Substitutions in a minibinder against UDP-3-O-acyl-N-acetylglucosamine deacetylase

The target was bacterial UDP-3-O-acyl-N-acetylglucosamine deacetylase: MKILKPVEIKEAGKWVRFTPYDGFKVTLTIEFDHPVFNRSPPTFEIDFAGKSYIGEIARARTFGFMHEVEMMRAHNLGLGGNLNNAIVIGDTDVLNPEGLRYPDEFVRHKILDAIGDLYIVGHPIVGAFEGYKSGHAVNNALLRAVLADETAYEWVEFADSDDLPDAFHELNIRNCG

Starting minibinder: MTEEERLAENLVYGFRDGLLRGEEEADRAVRRFALHFGFASSEEEARRFARRTIERARRILSR

Modelled complex:
């Protein structure tokens, strides 16, 4: 899926956008009202057309606040399921004895989560993704906005593109037509 | 959180938001993701990864 023009979703102080770019890169900025995040770089970019690899973000753990993590475990809430390999944040500090794997581990994890959302389309992406306080809902809304506008994208061939069902082309025609 | 657990969450949101129509589309999306980003090094490994991921997503959706 090659992005041909800017597409943006803005909701409740969050925004995400695609812009044309001859490659695939993701830039995210996070913002949380907590002392730990004042000490952590809030912005990270990974560019797969350049020297960057998924290995730069793959080890970044999910994170949560101590009382929220305990509440989720007690009520079996949350879609993540397994919190054993998570960063636990107390009142002022990370509680994990090993600390952070990266100074910017929080935003690296958010990028990894966003890439998973974006790849639900079942195609490699050619374009730049930028987000501020992104999440599943706004990421999916952006994908729907792109797919609903056939002037915003085109399908491109890659080595593995033959594995993709023709249904994406048919769905695109029906959605735009 | 494992990559399978994370992708299972992505699949759940993809189904609820109407981006995925069925498990075949989910299977191809997960296999492609795993091979493209190096979470699997062979088609057989990618199929196992996708099977586990989809099973987890199915459990969440059935709640």
């Amino acid at each position: 899926m090659k992005i041909l023009k800017p597409v943006e979703i803005k909701e409740a102080g969050k925004w995400v956008r695609f812009t044309p770019y001859d490659g695939f890169k993701v830039t995210l900025t996070i913002e949380f009202d907590h002392p730990v995040f004042n000490r952590s770089p809030p912005t990270f970019e990974i560019d797969f057309a350049g020297k960057s690899y998924i290995g730069e973000i793959a080890r970044a753990r999910t994170f949560g606040f101590m009382h929220e993590v305990e509440m989720m475990r007690a009520h079996n809430l949350g879609l993540g399921g397994n919190l054993n390999n998570a960063i636990v944040i107390g009142d002022t500090d990370v509680l994990n004895p090993e600390g952070l794997r990266y100074p910017d581990e929080f935003v690296r994890h958010k990028i990894l989560d966003a890439i998973g959302d974006l790849y639900i389309v079942g195609h490699p992406i050619v374009g730049a993704f930028e987000g501020y306080k992104s999440g599943h809902a706004v990421n999916n809304a952006l994908l729907r906005a792109v797919l609903a506008d056939e002037t915003a994208y085109e399908w491109v061939e890659f080595a593995d593109s033959d594995d993709l069902p023709d249904a994406f082309h048919e769905l695109n025609i029906r959605n735009c037509g | 959180m494992t990559e399978e657990e994370r992708l299972a969450e992505n699949l759940v949101y993809g189904f609820r938001d109407g981006l995925l129509r069925g498990e075949e589309e989910a299977d191809r999306a997960v296999r492609r993701f795993a091979l493209h980003f190096g979470f699997a090094s062979s088609e057989e490994e990618a199929r196992r990864f996708a099977r586990r991921t989809i099973e987890r997503a199915r459990r969440i959706l059935s709640r």

All structures and binding effects here were computed and would need experiments to confirm them.

The first candidate was Leu19Gln, in a binder loop where leucine lay against the target's Asn140, Leu143 and Arg144. It was classified as affinity-reducing in the prediction, so the starting design remained the current lead. No reliable complex emerged, possibly because a polar amide was a poor partner for Leu143.

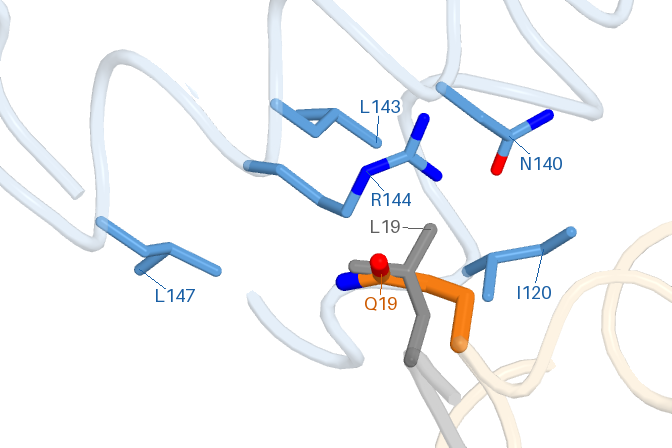
Leu19Gln near the target's Ile120, Asn140, Leu143 and Arg144, with the old side chain gray, the new one orange and target residues blue. Each close-up shows one of several predicted models, with close polar atoms joined by dashes; the description keeps to bonds found in a majority of the models.

Arg6His changed a residue in the binder's first helix that rested on the target's Leu112 and Asp113. Its predicted affinity trailed that of the current lead. Histidine touched the target's His109 instead, the binder shifted, and its Leu11 left the target's Ile120. Arginine's reach and charge probably suited the surface around Asp113 better.

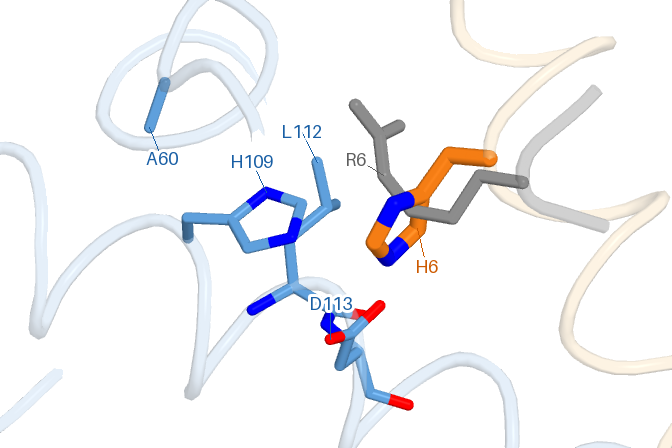
Arg6His with the target's Ala60, His109, Leu112 and Asp113.

Tyr13Asp replaced a ring on the same helix that leaned on the target's His136. In the modelled complex, this was an affinity-reducing change. The binder could not be placed reliably, which suggested that a small carboxylate could not stand in for the broad aromatic surface.

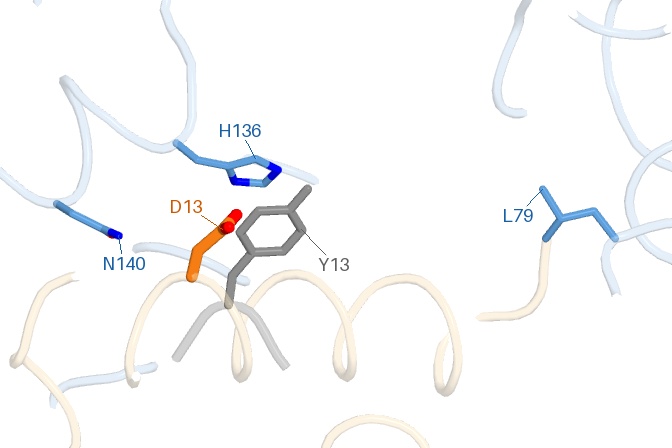
Tyr13Asp with the target's Leu79, His136 and Asn140.

Next came Glu5Thr + Leu19Thr + Arg21Val + Phe37Trp. Glu5 grazed the target, Arg21 had no lasting contact, Leu19 occupied its patch beside the target's Leu143, and Phe37, on the binder's second helix, sat among the target's Phe48, Ile54, Ile115 and Tyr119. According to the prediction, this variant bound worse than the current lead. Thr19 hydrogen-bonded to the target's Asn140 and Arg144, and Trp37 also reached its Phe24, but the binder moved and its Asn10 and Leu11 lost the target's Ile120. No single substitution could be blamed.

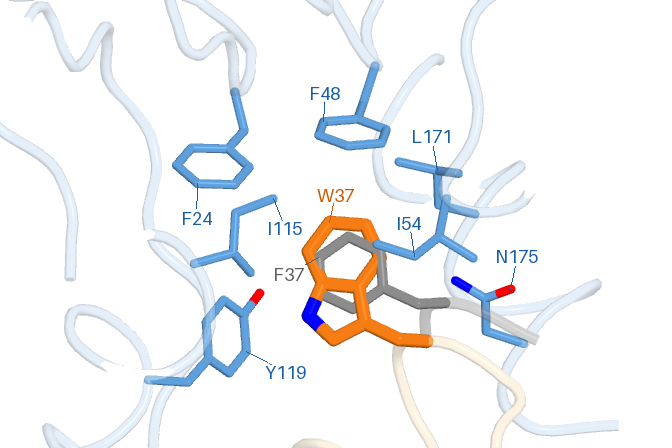
Phe37Trp with the target's Phe24, Phe48, Ile54, Ile115 and Tyr119.

Arg28Tyr altered a second-helix residue with no persistent target contact. The prediction classed it as affinity-reducing. Tyrosine met the target's Gly122 and binder Asp17 gained a salt bridge to the target's Arg144, while binder Leu11 lost the target's Ile120. This mixed exchange did not clearly explain the result.

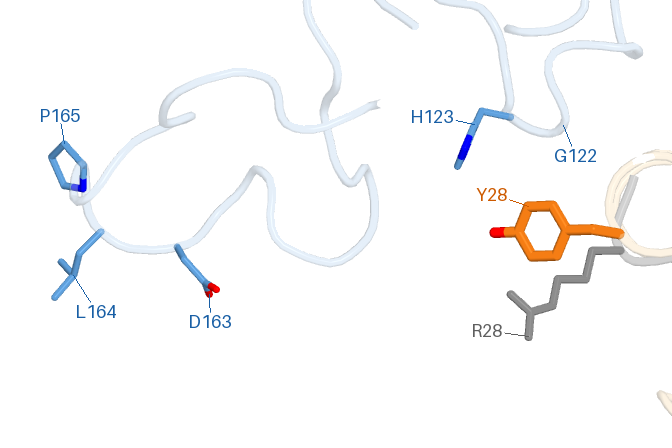
Arg28Tyr with the target's Gly122, His123 and Asp163.

Met1Glu changed the binder's first residue, which only brushed the target's Thr62, Asn82 and Asn85. Its computed affinity roughly equalled that of the current lead, which was kept. Glutamate merely grazed Asn85, so this terminus apparently contributed little.

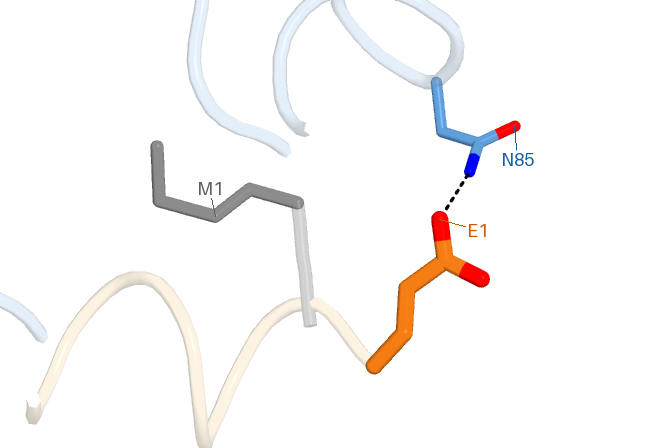
Met1Glu beside the target's Asn85, with the old binder laid onto the new pose.

His36Gln replaced a second-helix histidine that lay against the target's Tyr119 and hydrogen-bonded to it. The change was predicted to enhance affinity, and the candidate became the current lead. Glutamine kept both interactions, while binder Phe37 reached the target's Phe24 and the Asp17 salt bridge appeared. The flexible amide may have let the helix settle better; the salt bridge alone was unlikely to be the reason, having also appeared in losing candidates.

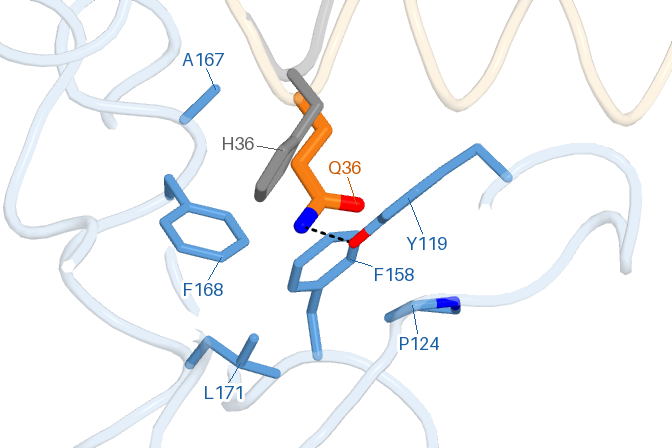
His36Gln with the target's Tyr119, Pro124, Phe168 and Leu171.

Arg6Tyr + Asn10Tyr + Ala29Ser + Arg32Pro involved two binder helices. Arg6 touched the target's Leu112, Asn10 hydrogen-bonded to its Asp113 and Asp117 while resting on Gly116, Ala29 met its Ile120, and Arg32 bonded to its Gly122 backbone. The variant was predicted to bind far worse than the current lead. No dependable complex was obtained. A bulky ring in place of Asn10 and a proline within a helix were both plausible causes, but neither was isolated.

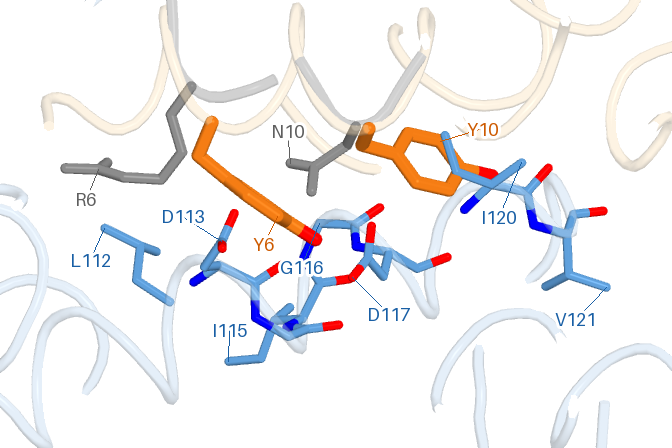
Asn10Tyr and Arg6Tyr near the target's Leu112, Asp113, Gly116 and Asp117, with the variant laid onto the earlier design's pose.

Ser41Arg changed a binder loop residue that stayed clear of the target. It was classified as about neutral for predicted affinity and was not kept. Arginine only skimmed the target's terminal Gly177, probably too peripheral a contact to matter.

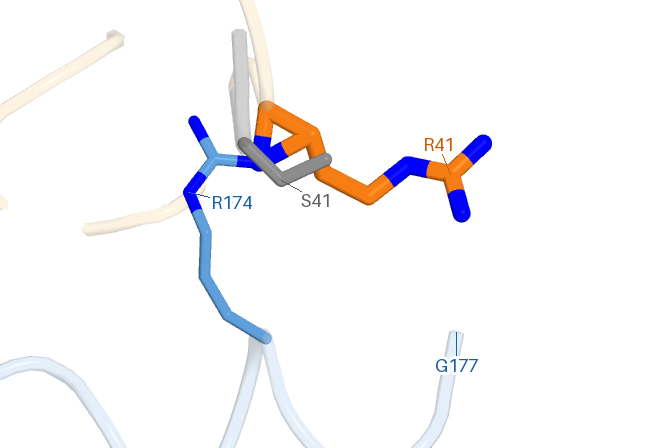
Ser41Arg with the target's Arg174 and Gly177.

Glu3Met replaced a first-helix glutamate that just reached the target's Leu112. Its modelled affinity about matched that of the current lead, which stayed. Methionine settled against Leu112 and binder Arg6 bonded to the target's His109, but binder Met1 lost the target's Thr62 and Asn10 lost a hydrogen bond to the target's Asp113. Gains and losses may have cancelled.

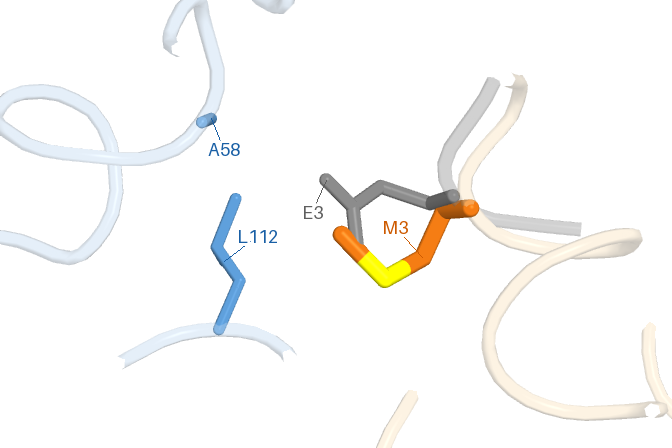
Glu3Met with the target's Ala58 and Leu112.

Asp17Gln removed the binder carboxylate that sat against the target's Asn140 and paired with its Arg144. This was a strongly affinity-reducing change in the calculation. The binder no longer docked convincingly. Glutamine is both neutral and longer, so the lost charge pairing was a likely cause, though fit may also have mattered.

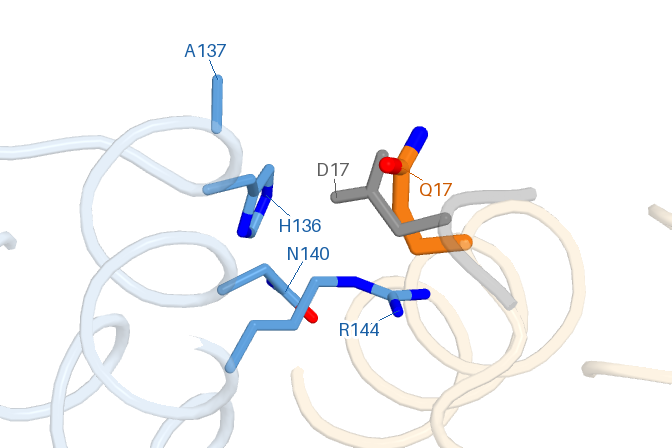
Asp17Gln with the target's His136, Ala137, Asn140 and Arg144.

Arg32Val exchanged the second-helix arginine that hydrogen-bonded to the target's Gly122 backbone. According to the prediction, it bound better than the current lead, and it took over that role. Valine nestled against the target's Tyr119, Gly122, His123 and Pro124. Compact nonpolar contact with these rings was probably worth more than an exposed hydrogen bond from a mobile side chain.

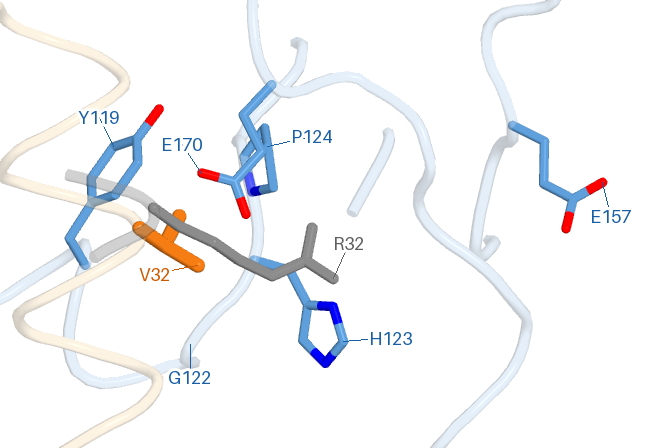
Arg32Val with the target's Tyr119, Gly122, His123 and Pro124.

The following candidate was Arg28Lys + Leu35Met + Phe37Arg + Glu43Met. In the current lead, Arg28 bonded to the target's Gly122 and His123, Phe37 filled the hydrophobic pocket, and Leu35 and Glu43 made no lasting contact. The prediction classed the set as strongly affinity-reducing. Lys28 kept only His123, and Arg37 lost the target's Phe24, Ile54 and Ile115 as the binder shifted toward the target's Tyr53. Bringing a charge to that pocket was the likeliest cause, although it was not tested alone.

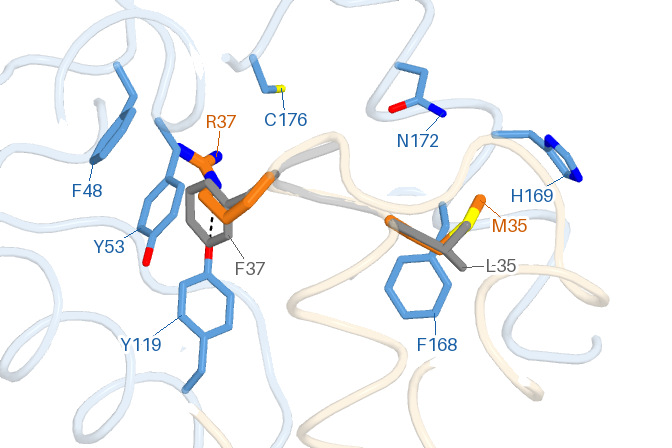
Phe37Arg and Leu35Met with the target's Phe48, Tyr53, Tyr119 and Phe168.

Leu7Lys + Ala29Pro + Phe33Tyr + Phe37Pro altered a leucine that grazed the target's Gly116, the alanine on its Ile120, and the two phenylalanines against its Ile115 and Tyr119. Predicted affinity fell far below that of the current lead. No credible placement was found. The two prolines may have distorted the binder's second helix, besides removing the Phe37 ring.

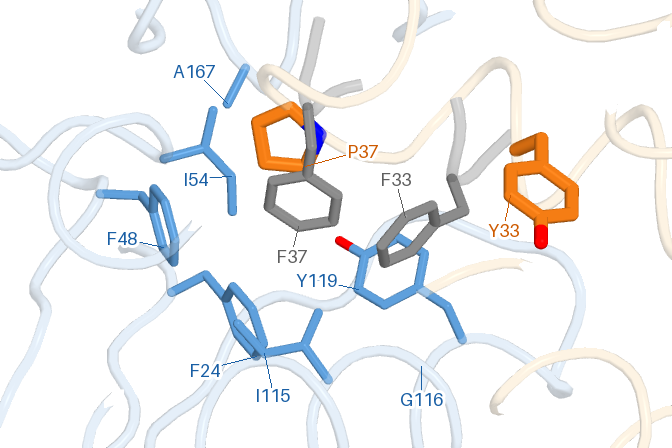
Phe37Pro and Phe33Tyr near the target's Phe48, Ile54, Ile115 and Tyr119, with the variant laid onto the earlier design's pose.

In Arg6Leu + Tyr13Asn + Ala29Tyr + Phe33Met, the original residues touched, respectively, the target's Leu112 and Asp113, His136 and Asn140, Ile120, and Ile115 and Tyr119. Together the changes were predicted to reduce affinity greatly. Leu6 kept only Leu112, Asn13 lost contact, and Met33 retained its partners. Tyr29 bonded to the target's Gly116 backbone, while the binder shifted and its Asn10 lost Gly116 and hydrogen bonds to the target's Asp113 and Asp117. The large ring at 29 may have displaced the first helix, but the effects could not be separated.

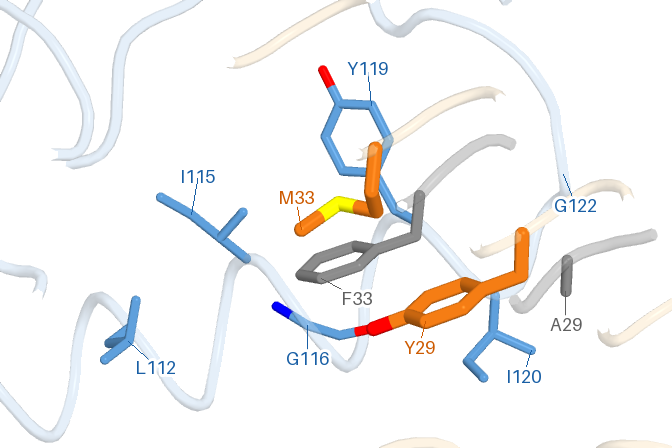
Ala29Tyr and Phe33Met with the target's Ile115, Gly116, Tyr119 and Ile120.

Glu4Pro changed a residue near the start of the binder's first helix that did not engage the target. The variant was predicted to bind much like the current lead and was set aside. Proline made no contact either, and was probably tolerated because a helix's first turn does not need its backbone NH.

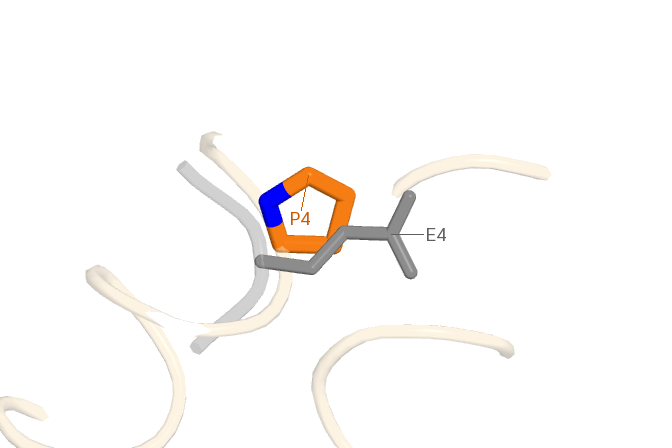
Glu4Pro, with no target residue close enough to be drawn.

Phe37Val shrank the binder side chain lying among the target's Phe24, Phe48, Ile54, Ile115 and Tyr119. It was classified as strongly affinity-reducing in the prediction. Valine reached only Phe48, and the binder shifted, loosening its contacts at Tyr13 and Val32. Hydrophobicity alone apparently did not suffice without the ring's size and shape.

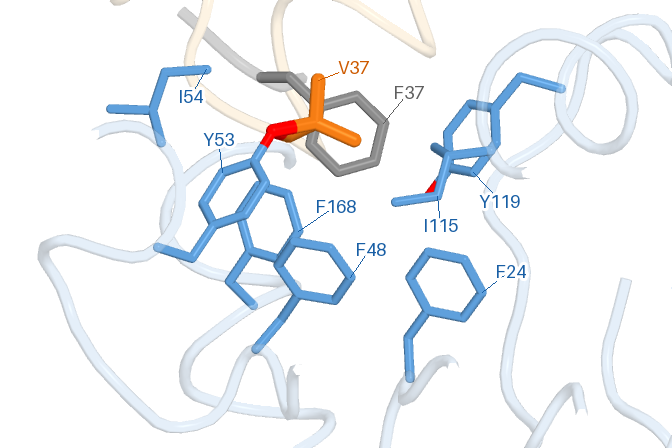
Phe37Val with the target's Phe24, Phe48, Ile54, Ile115 and Tyr119.

Glu3Met + Glu4Pro + Glu9His + Glu25Gln replaced four binder glutamates, of which only Glu3 even brushed the target, at Leu112. The predicted affinity exceeded that of the current lead, and the whole set was carried forward. Met3 lay against Leu112, the other three stayed free, and the binder shifted, with its Arg6 bonding to the target's Ala60 backbone. Glu3Met and Glu4Pro had each been about neutral alone. Less negative charge may have helped, since binder Glu9 had sat near the target's Asp113 in the starting design, but no substitution could take sole credit.

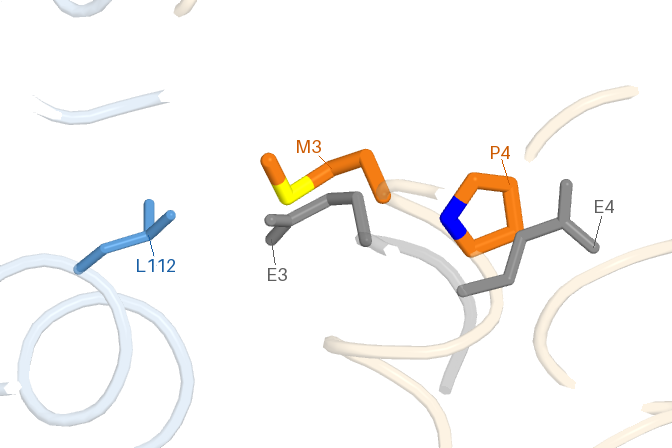
Glu3Met and Glu4Pro with the target's Leu112.

Thr53Ala changed a residue in the binder's third helix with no persistent target contact. It was about affinity-neutral in the model and was not adopted. Alanine also stayed off the target, and a new contact between binder Met3 and the target's Ala58 brought no evident benefit.

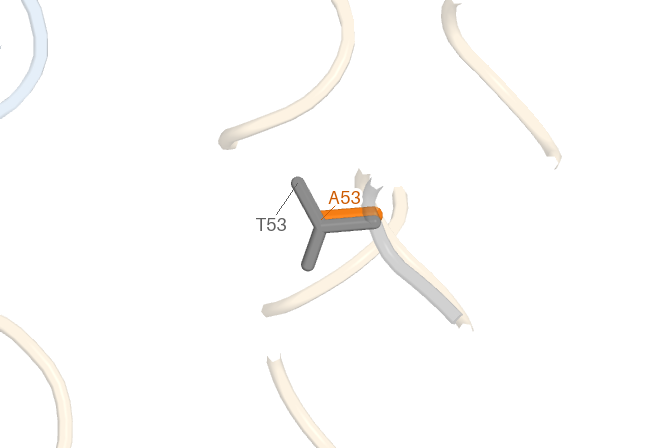
Thr53Ala, with no target residue near enough to be drawn.

The best design overall carried Glu3Met + Glu4Pro + Glu9His + Glu25Gln + Arg32Val + His36Gln. It had a confidently modelled interface and was predicted to bind far better than the starting design.

Final sequence: MTMPERLAHNLVYGFRDGLLRGEEQADRAVRVFALQFGFASSEEEARRFARRTIERARRILSR

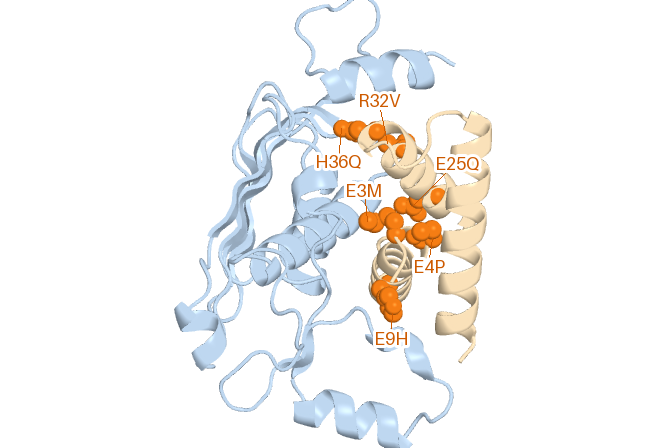
The whole final complex, with the target pale blue, the binder pale orange and side chains that differ from the start as orange spheres.

Overall, the predictions favored a hydrophobic core on the binder's second helix: phenylalanine at 37 in the target's Phe24, Phe48, Ile54, Ile115 and Tyr119 pocket, compact valine at 32 against the target's Tyr119 to Pro124 stretch, and glutamine at 36 bonding to Tyr119. Binder Phe33 and Ala29 stayed alongside, though they were never varied alone. On the first helix, the predictions favored arginine at 6 near the target's Leu112, tyrosine at 13 on its His136, and aspartate at 17 facing its Arg144, with Asn10 retained against its Asp113 and Asp117. They also preferred leucine at loop position 19 beside the target's Leu143, and possibly fewer peripheral glutamates. They argued against shrinking Phe37, neutralizing Asp17, or putting small or polar replacements at 13 and 19, respectively, and, less certainly, against charge at 37, bulk at 10 or 29, and proline inside the second helix.